# A Nanobody Against an Enoyl-CoA Hydratase/Isomerase Family Protein

Target, an enoyl-CoA hydratase/isomerase family protein from *Nocardioides* (possibly one domain of it): MTADTGELTHLRLERPSDGVVLLTLDNPDQRNAMSDEMTASWVRAVDQLAGDRSVRAVVVTGEGSAFTSGGQLDWLASEPDASVDALRDRMLPFYRAWLSIRRLEVPTIAAVNGPAIGAGLCLALACDMRCSRSKAPRWASPSPSSACTRAWPAPSSCPRWSATPPPATSS

Starting binder, a nanobody: QVQLQESGGGLVQPGGSLRLSCAASGTIGDSYEYGWYRQAPGKERELVASILYNGKTSYAESVEGRFTISRDNVKNTLYLQMNSLKPEDTAMYYCRDWQNRSWGQGTQVTVSS

The site is mostly helical. It mixes acidic residues (D36, D47), arginines (R44, R96, R103) and small or greasy residues (A40, V43, P93, F94, A97). The nanobody meets it with its three CDR loops and a little framework. Everything here is computed, not measured: each structure is a model, and each effect comes from comparing how a structure prediction model rates the interfaces. Whether any of these designs really binds is unknown.

Each trial alters the best design so far, and its replacements are kept only if the predicted result is better.

## 1. R96K with R101F

Both positions are in the binder's CDR3. In the starting design, the binder's R96 forms a salt bridge with the target's D47, while R101 sits close to the target's R103, positive beside positive. Do R96K and R101F together compromise recognition of the target?

No, predicted recognition improves, and the pair becomes the best design so far. K96 keeps the salt bridge with D47. F101 now packs against V46, D47, A50 and R103. A likely reason is that a nonpolar ring suits this patch better than a second positive charge, though the pair alone cannot divide the credit.

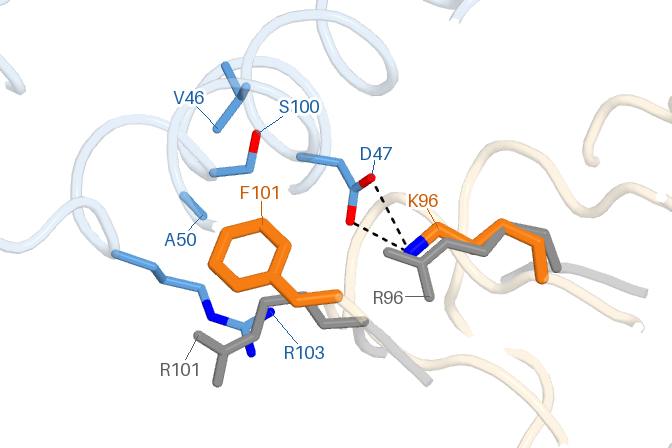
Close-up of R96K and R101F, with the old side chains in gray, the new ones in orange and target residues V46, D47, A50, S100 and R103 in blue. Here and below, any dashes link polar atoms that lie close in one sampled model; some don't hold up in repeat predictions, and the text doesn't count them.

## 2. W98Y

W98, also in CDR3, lies against the target's V43, R44 and D47. Suppose W98Y were introduced into the binder. What would happen to its binding?

It would probably weaken, by a plain margin, so W98 stays. Y98 touches the same three residues, but tyrosine is smaller than tryptophan and probably covers them less fully. Elsewhere, the binder's Y37 loses its hydrogen bond to the backbone of the target's D4.

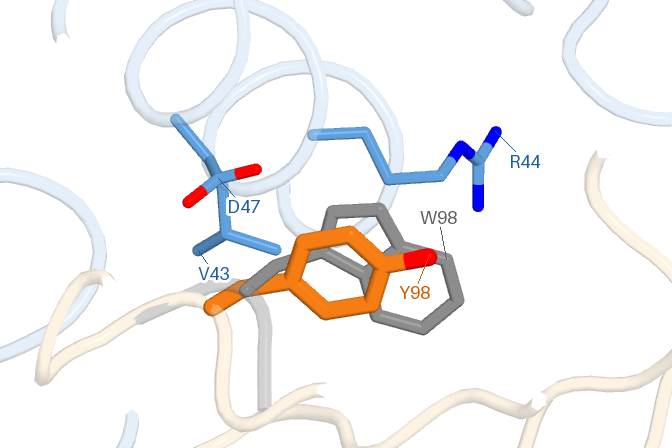
Close-up of W98Y beside target residues V43, R44 and D47.

## 3. S58H with W98Y

The same tryptophan replacement returns, now with a partner. S58, in CDR2, has no steady contact with the target; W98 still packs on V43, R44 and D47. Could you give your best estimate of whether S58H plus W98Y strengthens, weakens or preserves binding to the target?

Weakens, by this estimate, and by a large margin; the best design so far is unchanged. Y98 keeps its three neighbors and H58 finds no steady contact of its own. Since W98Y alone costs less, H58 seems to add to the harm, but the contacts do not show how. The model also loses a hydrogen bond from N100 to R103 and the packing of the binder's W103 on M1.

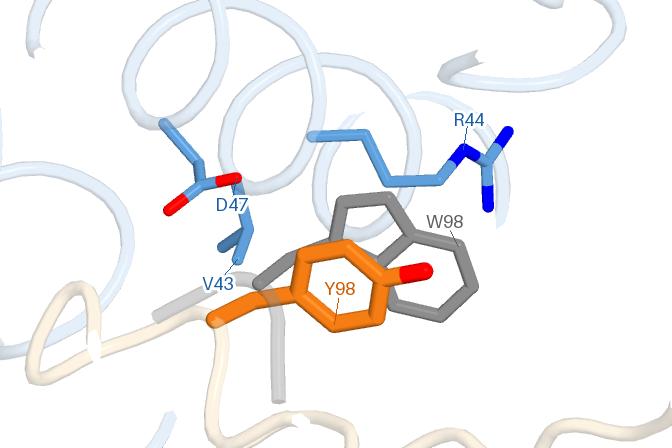
Close-up of W98Y from the paired variant, with target residues V43, R44 and D47.

## 4. N54S with W98L

N54, in CDR2, hydrogen-bonds to the target's D36, and W98 covers V43, R44 and D47. Is the variant carrying N54S and W98L worth pursuing for binding?

No, it is predicted to bind far worse, and it is set aside. The model no longer places the binder reliably, so no new contacts can be read. Leucine has no aromatic ring and less surface than tryptophan, which may be part of the problem, but N54S was changed too and the shares cannot be separated.

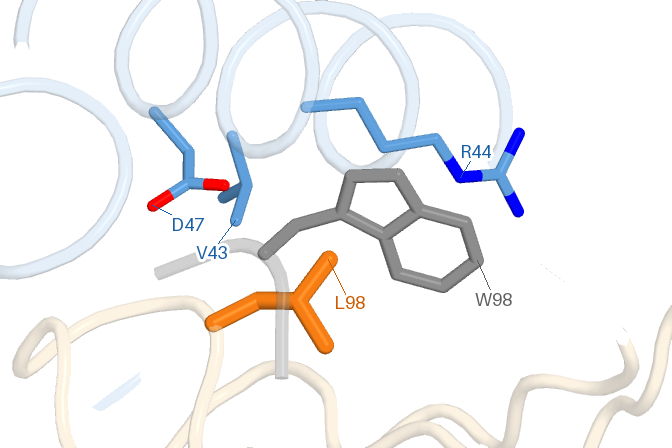
Close-up of W98L, with target residues V43, R44 and D47.

## 5. Y53T with K96L

Y53, in CDR2, rests on the target's P93. K96, gained in the first trial, pairs with D47. Do Y53T and K96L compromise recognition of the target?

Yes, predicted recognition is badly compromised, and both original residues stay. Again the binder has no dependable placement to inspect. Threonine lacks the ring that lay on P93, and leucine has no charge to offer D47; either loss could matter, and this trial does not say which dominates.

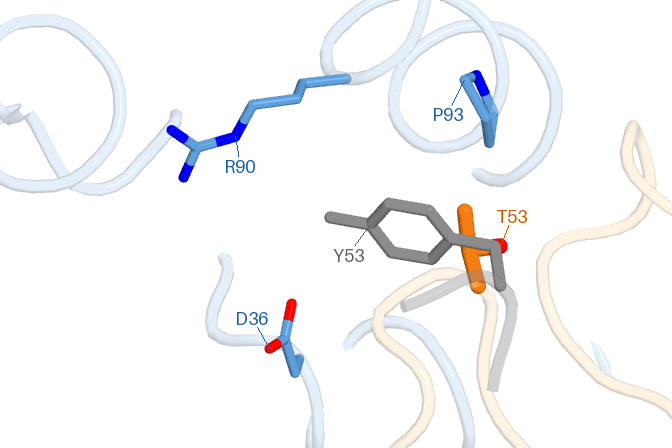
Close-up of Y53T, laid onto the earlier design's pose, with target residues D36, R90 and P93.

## 6. Q99T

Q99, in CDR3, packs on the target's R96 and A97, and its backbone hydrogen-bonds to R103. Suppose Q99T were introduced. What would happen to binding?

It would likely improve, and T99 is carried forward in the new best design so far. T99 still packs on the target's R96, while neighboring F101 adds contact with S100. Yet the contact to A97 is gone and the backbone hydrogen bond is not seen in this model, so the contacts do not really explain the gain.

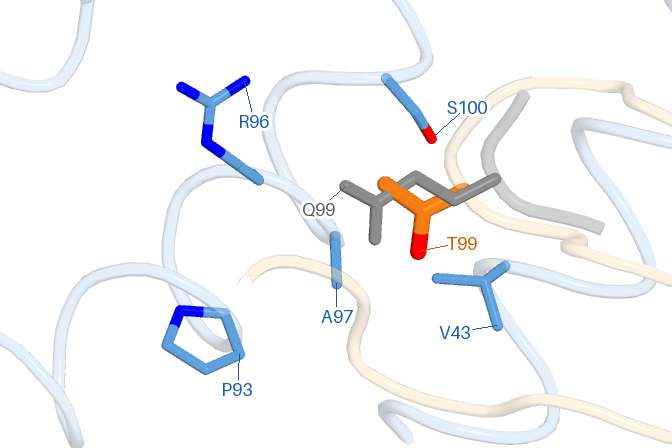
Close-up of Q99T, with target residues V43, P93, R96, A97 and S100.

## 7. E33M with S58H

E33, in CDR1, forms a salt bridge with the target's R44. S58 still has no steady target contact. Could you estimate whether E33M and S58H together strengthen, weaken or preserve binding?

They weaken it, by this estimate, and severely; neither is kept. M33 packs on A40 and V43, but an uncharged side chain cannot pair with R44, which probably costs more than the packing returns. H58 again touches nothing steadily, and its share is unresolved. The binder's Y53 also loses a hydrogen bond to D36, and N100 loses its backbone hydrogen bond to R103.

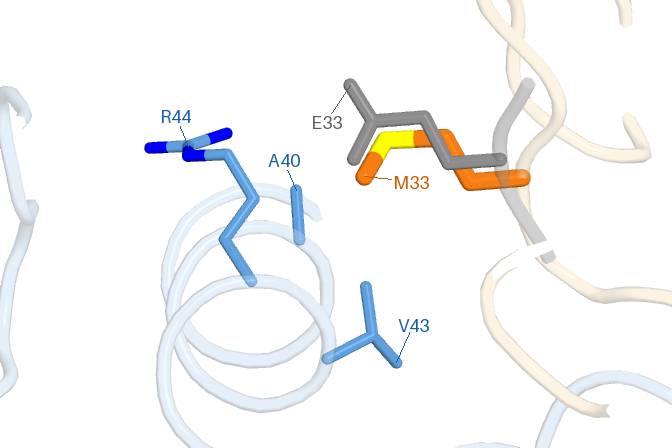
Close-up of E33M, with target residues A40, V43 and R44.

## 8. Y32D with Y53L

Y32, in CDR1, hydrogen-bonds to D36 and packs on T39, A40, P93, F94 and A97. Y53 hydrogen-bonds to D36 and packs on P93. Is the variant with Y32D and Y53L worth pursuing for binding?

No, it is predicted to bind far worse, and both tyrosines remain. The modelled binder has no trustworthy position on the target. Aspartate would bring a negative charge toward D36 and give up the ring that covers the greasy patch, a plausible cause, although Y53L may contribute as well.

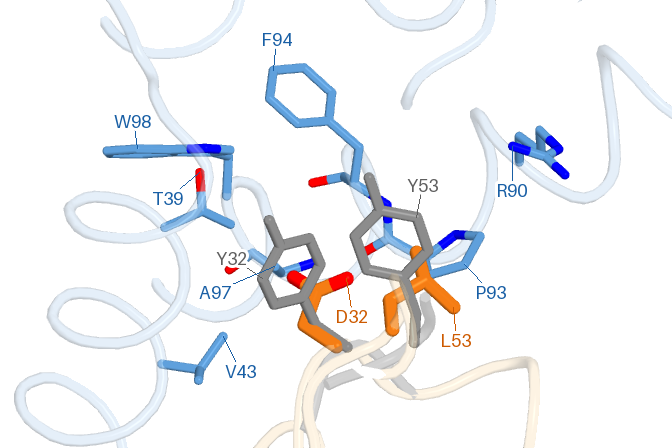
Close-up of Y32D and Y53L, laid onto the earlier design's pose, with target residues including T39, P93, F94 and A97.

## 9. F101R

F101 packs on V46, D47, A50, S100 and R103. Replacing it with arginine restores the starting design's residue at this position. Does F101R compromise recognition of the target?

Yes, predicted recognition is heavily compromised, and F101 stays. R101 forms a salt bridge with D47 and still packs on D47 and A50, but it loses V46, S100 and R103. The new charge pair probably does not repay the lost nonpolar contact, especially with R103 nearby. With only one replacement made, the loss belongs to this position.

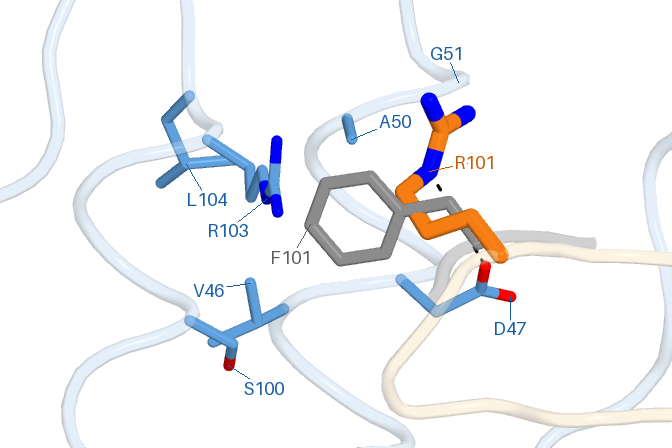
Close-up of F101R, with target residues including V46, D47, A50, S100 and R103.

## 10. S31D with Y32W

S31, in CDR1, only grazes the target's P93. Its neighbor Y32 holds D36 by a hydrogen bond and packs on T39, A40, P93, F94 and A97. Suppose S31D and Y32W were introduced. What would happen to binding?

It would probably weaken a great deal, and the best design so far stands. No reliable new contacts emerge. Tryptophan keeps an aromatic surface but is bulkier and lacks tyrosine's hydroxyl, so it may fit poorly beside D36; S31D could equally be involved.

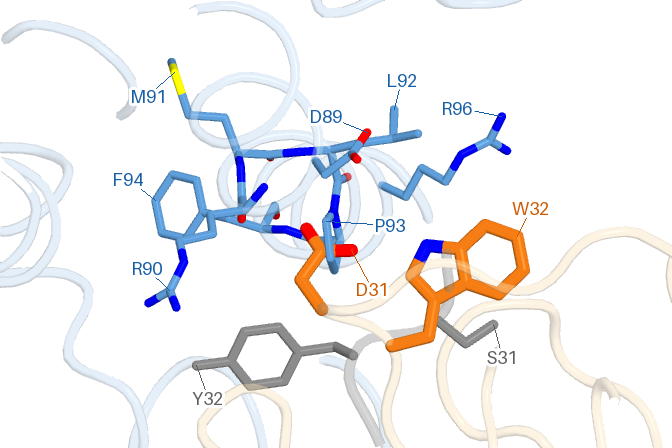
Close-up of S31D and Y32W, laid onto the earlier design's pose, with target residues including R90, L92, P93, F94 and R96.

## 11. Y32D with K56E

Y32 has the same role as before. K56, in CDR2, forms a salt bridge with the target's E37. Could you give your best estimate of whether Y32D and K56E strengthen, weaken or preserve binding?

They weaken it, by this estimate, with a large drop, and neither is adopted. The model offers no firm placement for the binder. Both replacements put negative charge near acidic target residues, D36 and E37, so repulsion is a reasonable inference, but the two effects remain tangled.

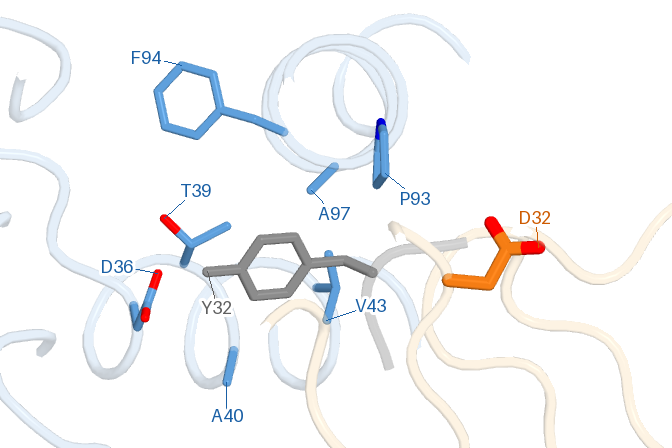
Close-up of Y32D, laid onto the earlier design's pose, with target residues including D36, T39, A40, P93, F94 and A97.

## 12. N100D with S102A

Both positions are in CDR3. N100 reaches R103 through a backbone hydrogen bond, and S102 has only a marginal contact with D47. Is the variant with N100D and S102A worth pursuing for binding?

Yes, it is predicted to bind better, and it becomes the best design so far. D100 keeps the backbone hydrogen bond and adds salt bridges with the target's R96 and R103, a likely source of the gain, since aspartate brings the opposite charge to two arginines. A102 touches D47 as lightly as serine did, though its share is not isolated. In CDR1, S31 and the backbone of D30 also gain hydrogen bonds to the target's R96.

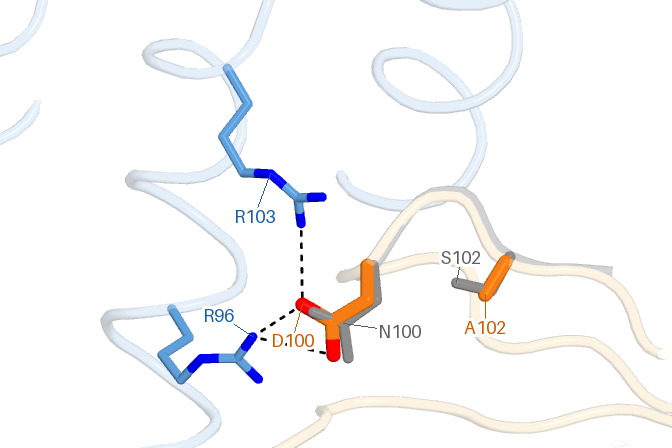
Close-up of N100D and S102A, with target residues R96 and R103.

## 13. K96R with T99Q

The binder's K96 forms a salt bridge with D47. T99 packs on the target's R96 and hydrogen-bonds to R103 through its backbone. Both replacements restore residues from the starting design. Do K96R and T99Q compromise recognition of the target?

Yes, predicted recognition is strongly compromised, and K96 and T99 stay. The salt bridge with D47 and the backbone hydrogen bond both survive, but Q99 no longer packs on the target's R96, and D30 and S31 lose their hydrogen bonds to it. Weaker engagement of that arginine may explain part of the drop; which replacement causes it is unclear here.

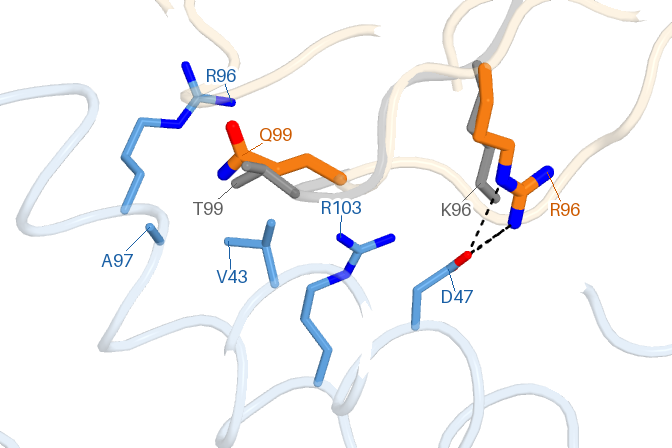
Close-up of K96R and T99Q, with target residues V43, D47, R96, A97 and R103.

## 14. K96R

Now the lysine replacement stands alone, with K96 again paired to D47 at the outset. Suppose K96R were introduced into the binder. What would happen to its binding?

It would probably weaken sharply, so K96 is retained. Arginine carries the same charge and keeps the salt bridge; the only listed loss is F101's contact with S100. Arginine's larger head group may fit less well here, but the contacts explain little of so large a drop. This replacement alone is enough to cause a large loss, so the previous trial says little about T99Q.

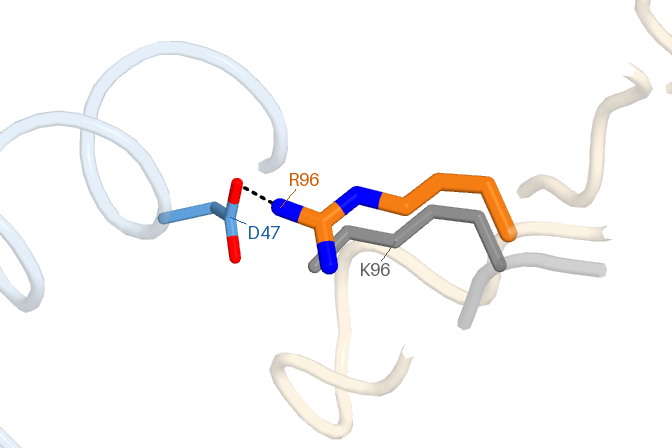
Close-up of K96R, with target residue D47.

## 15. E33M with K96R

E33 pairs with the target's R44, and K96 pairs with D47. Could you estimate whether E33M and K96R together strengthen, weaken or preserve binding?

They weaken it, by this estimate, and by a large margin; the best design so far is unchanged. M33 packs on A40, V43 and R44 but gives up the charge pair, while the binder's R96 keeps its own with D47. D100 also loses its salt bridge with the target's R96. K96R is costly alone, so the added effect of E33M cannot be read from this pair.

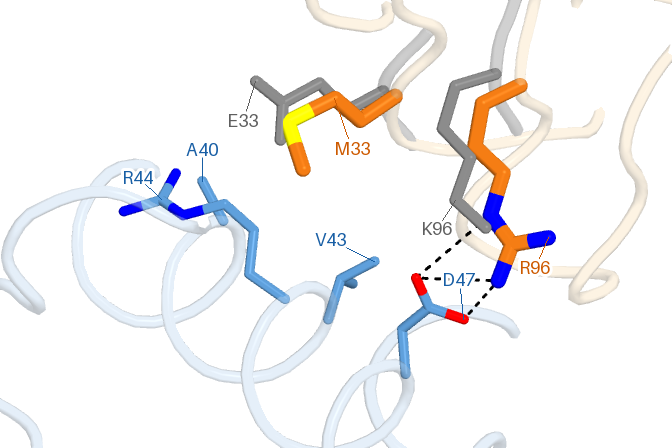
Close-up of E33M and K96R, with target residues A40, V43, R44 and D47.

## The best design overall

The design from trial 12 remains the best, and is predicted to be far better than the starting one. It carries R96K, Q99T, N100D, R101F and S102A, all in CDR3.

Final binder: QVQLQESGGGLVQPGGSLRLSCAASGTIGDSYEYGWYRQAPGKERELVASILYNGKTSYAESVEGRFTISRDNVKNTLYLQMNSLKPEDTAMYYCKDWTDFAWGQGTQVTVSS

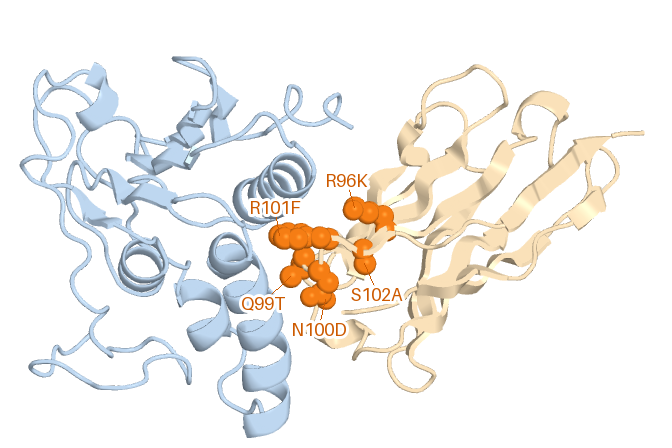
The whole final complex, with the target in pale blue, the binder in pale orange and the side chains that differ from the start as orange spheres.

## What this target wants from a binder

The predictions favor a CDR3 that matches each part of the site in turn. Position 98 wants tryptophan's broad aromatic surface over V43, R44 and D47; tyrosine alone is weaker. Position 101 wants a nonpolar ring among V46, A50 and S100, and arginine there is costly even when it pairs with D47. Position 96 favors lysine facing D47; arginine keeps the salt bridge yet fares much worse, so matching charge is not enough. Aspartate at 100 suits the target's R96 and R103, although it was tried only alongside S102A. Threonine at 99 is favored over glutamine, for reasons the contacts leave open.

In CDR1, tyrosine at 32 joins D36 to the greasy patch around P93, F94 and A97, and glutamate at 33 answers R44. In CDR2, Y53 and N54 support the same side of the site. Replacements at these four positions were tried only in pairs, so keeping the original residues is the cautious reading, not a proven rule for each.

What to avoid, by these predictions, is positive charge at 101, a smaller side chain at 98 and, more tentatively, new negative charge near D36 and E37 or histidine at 58.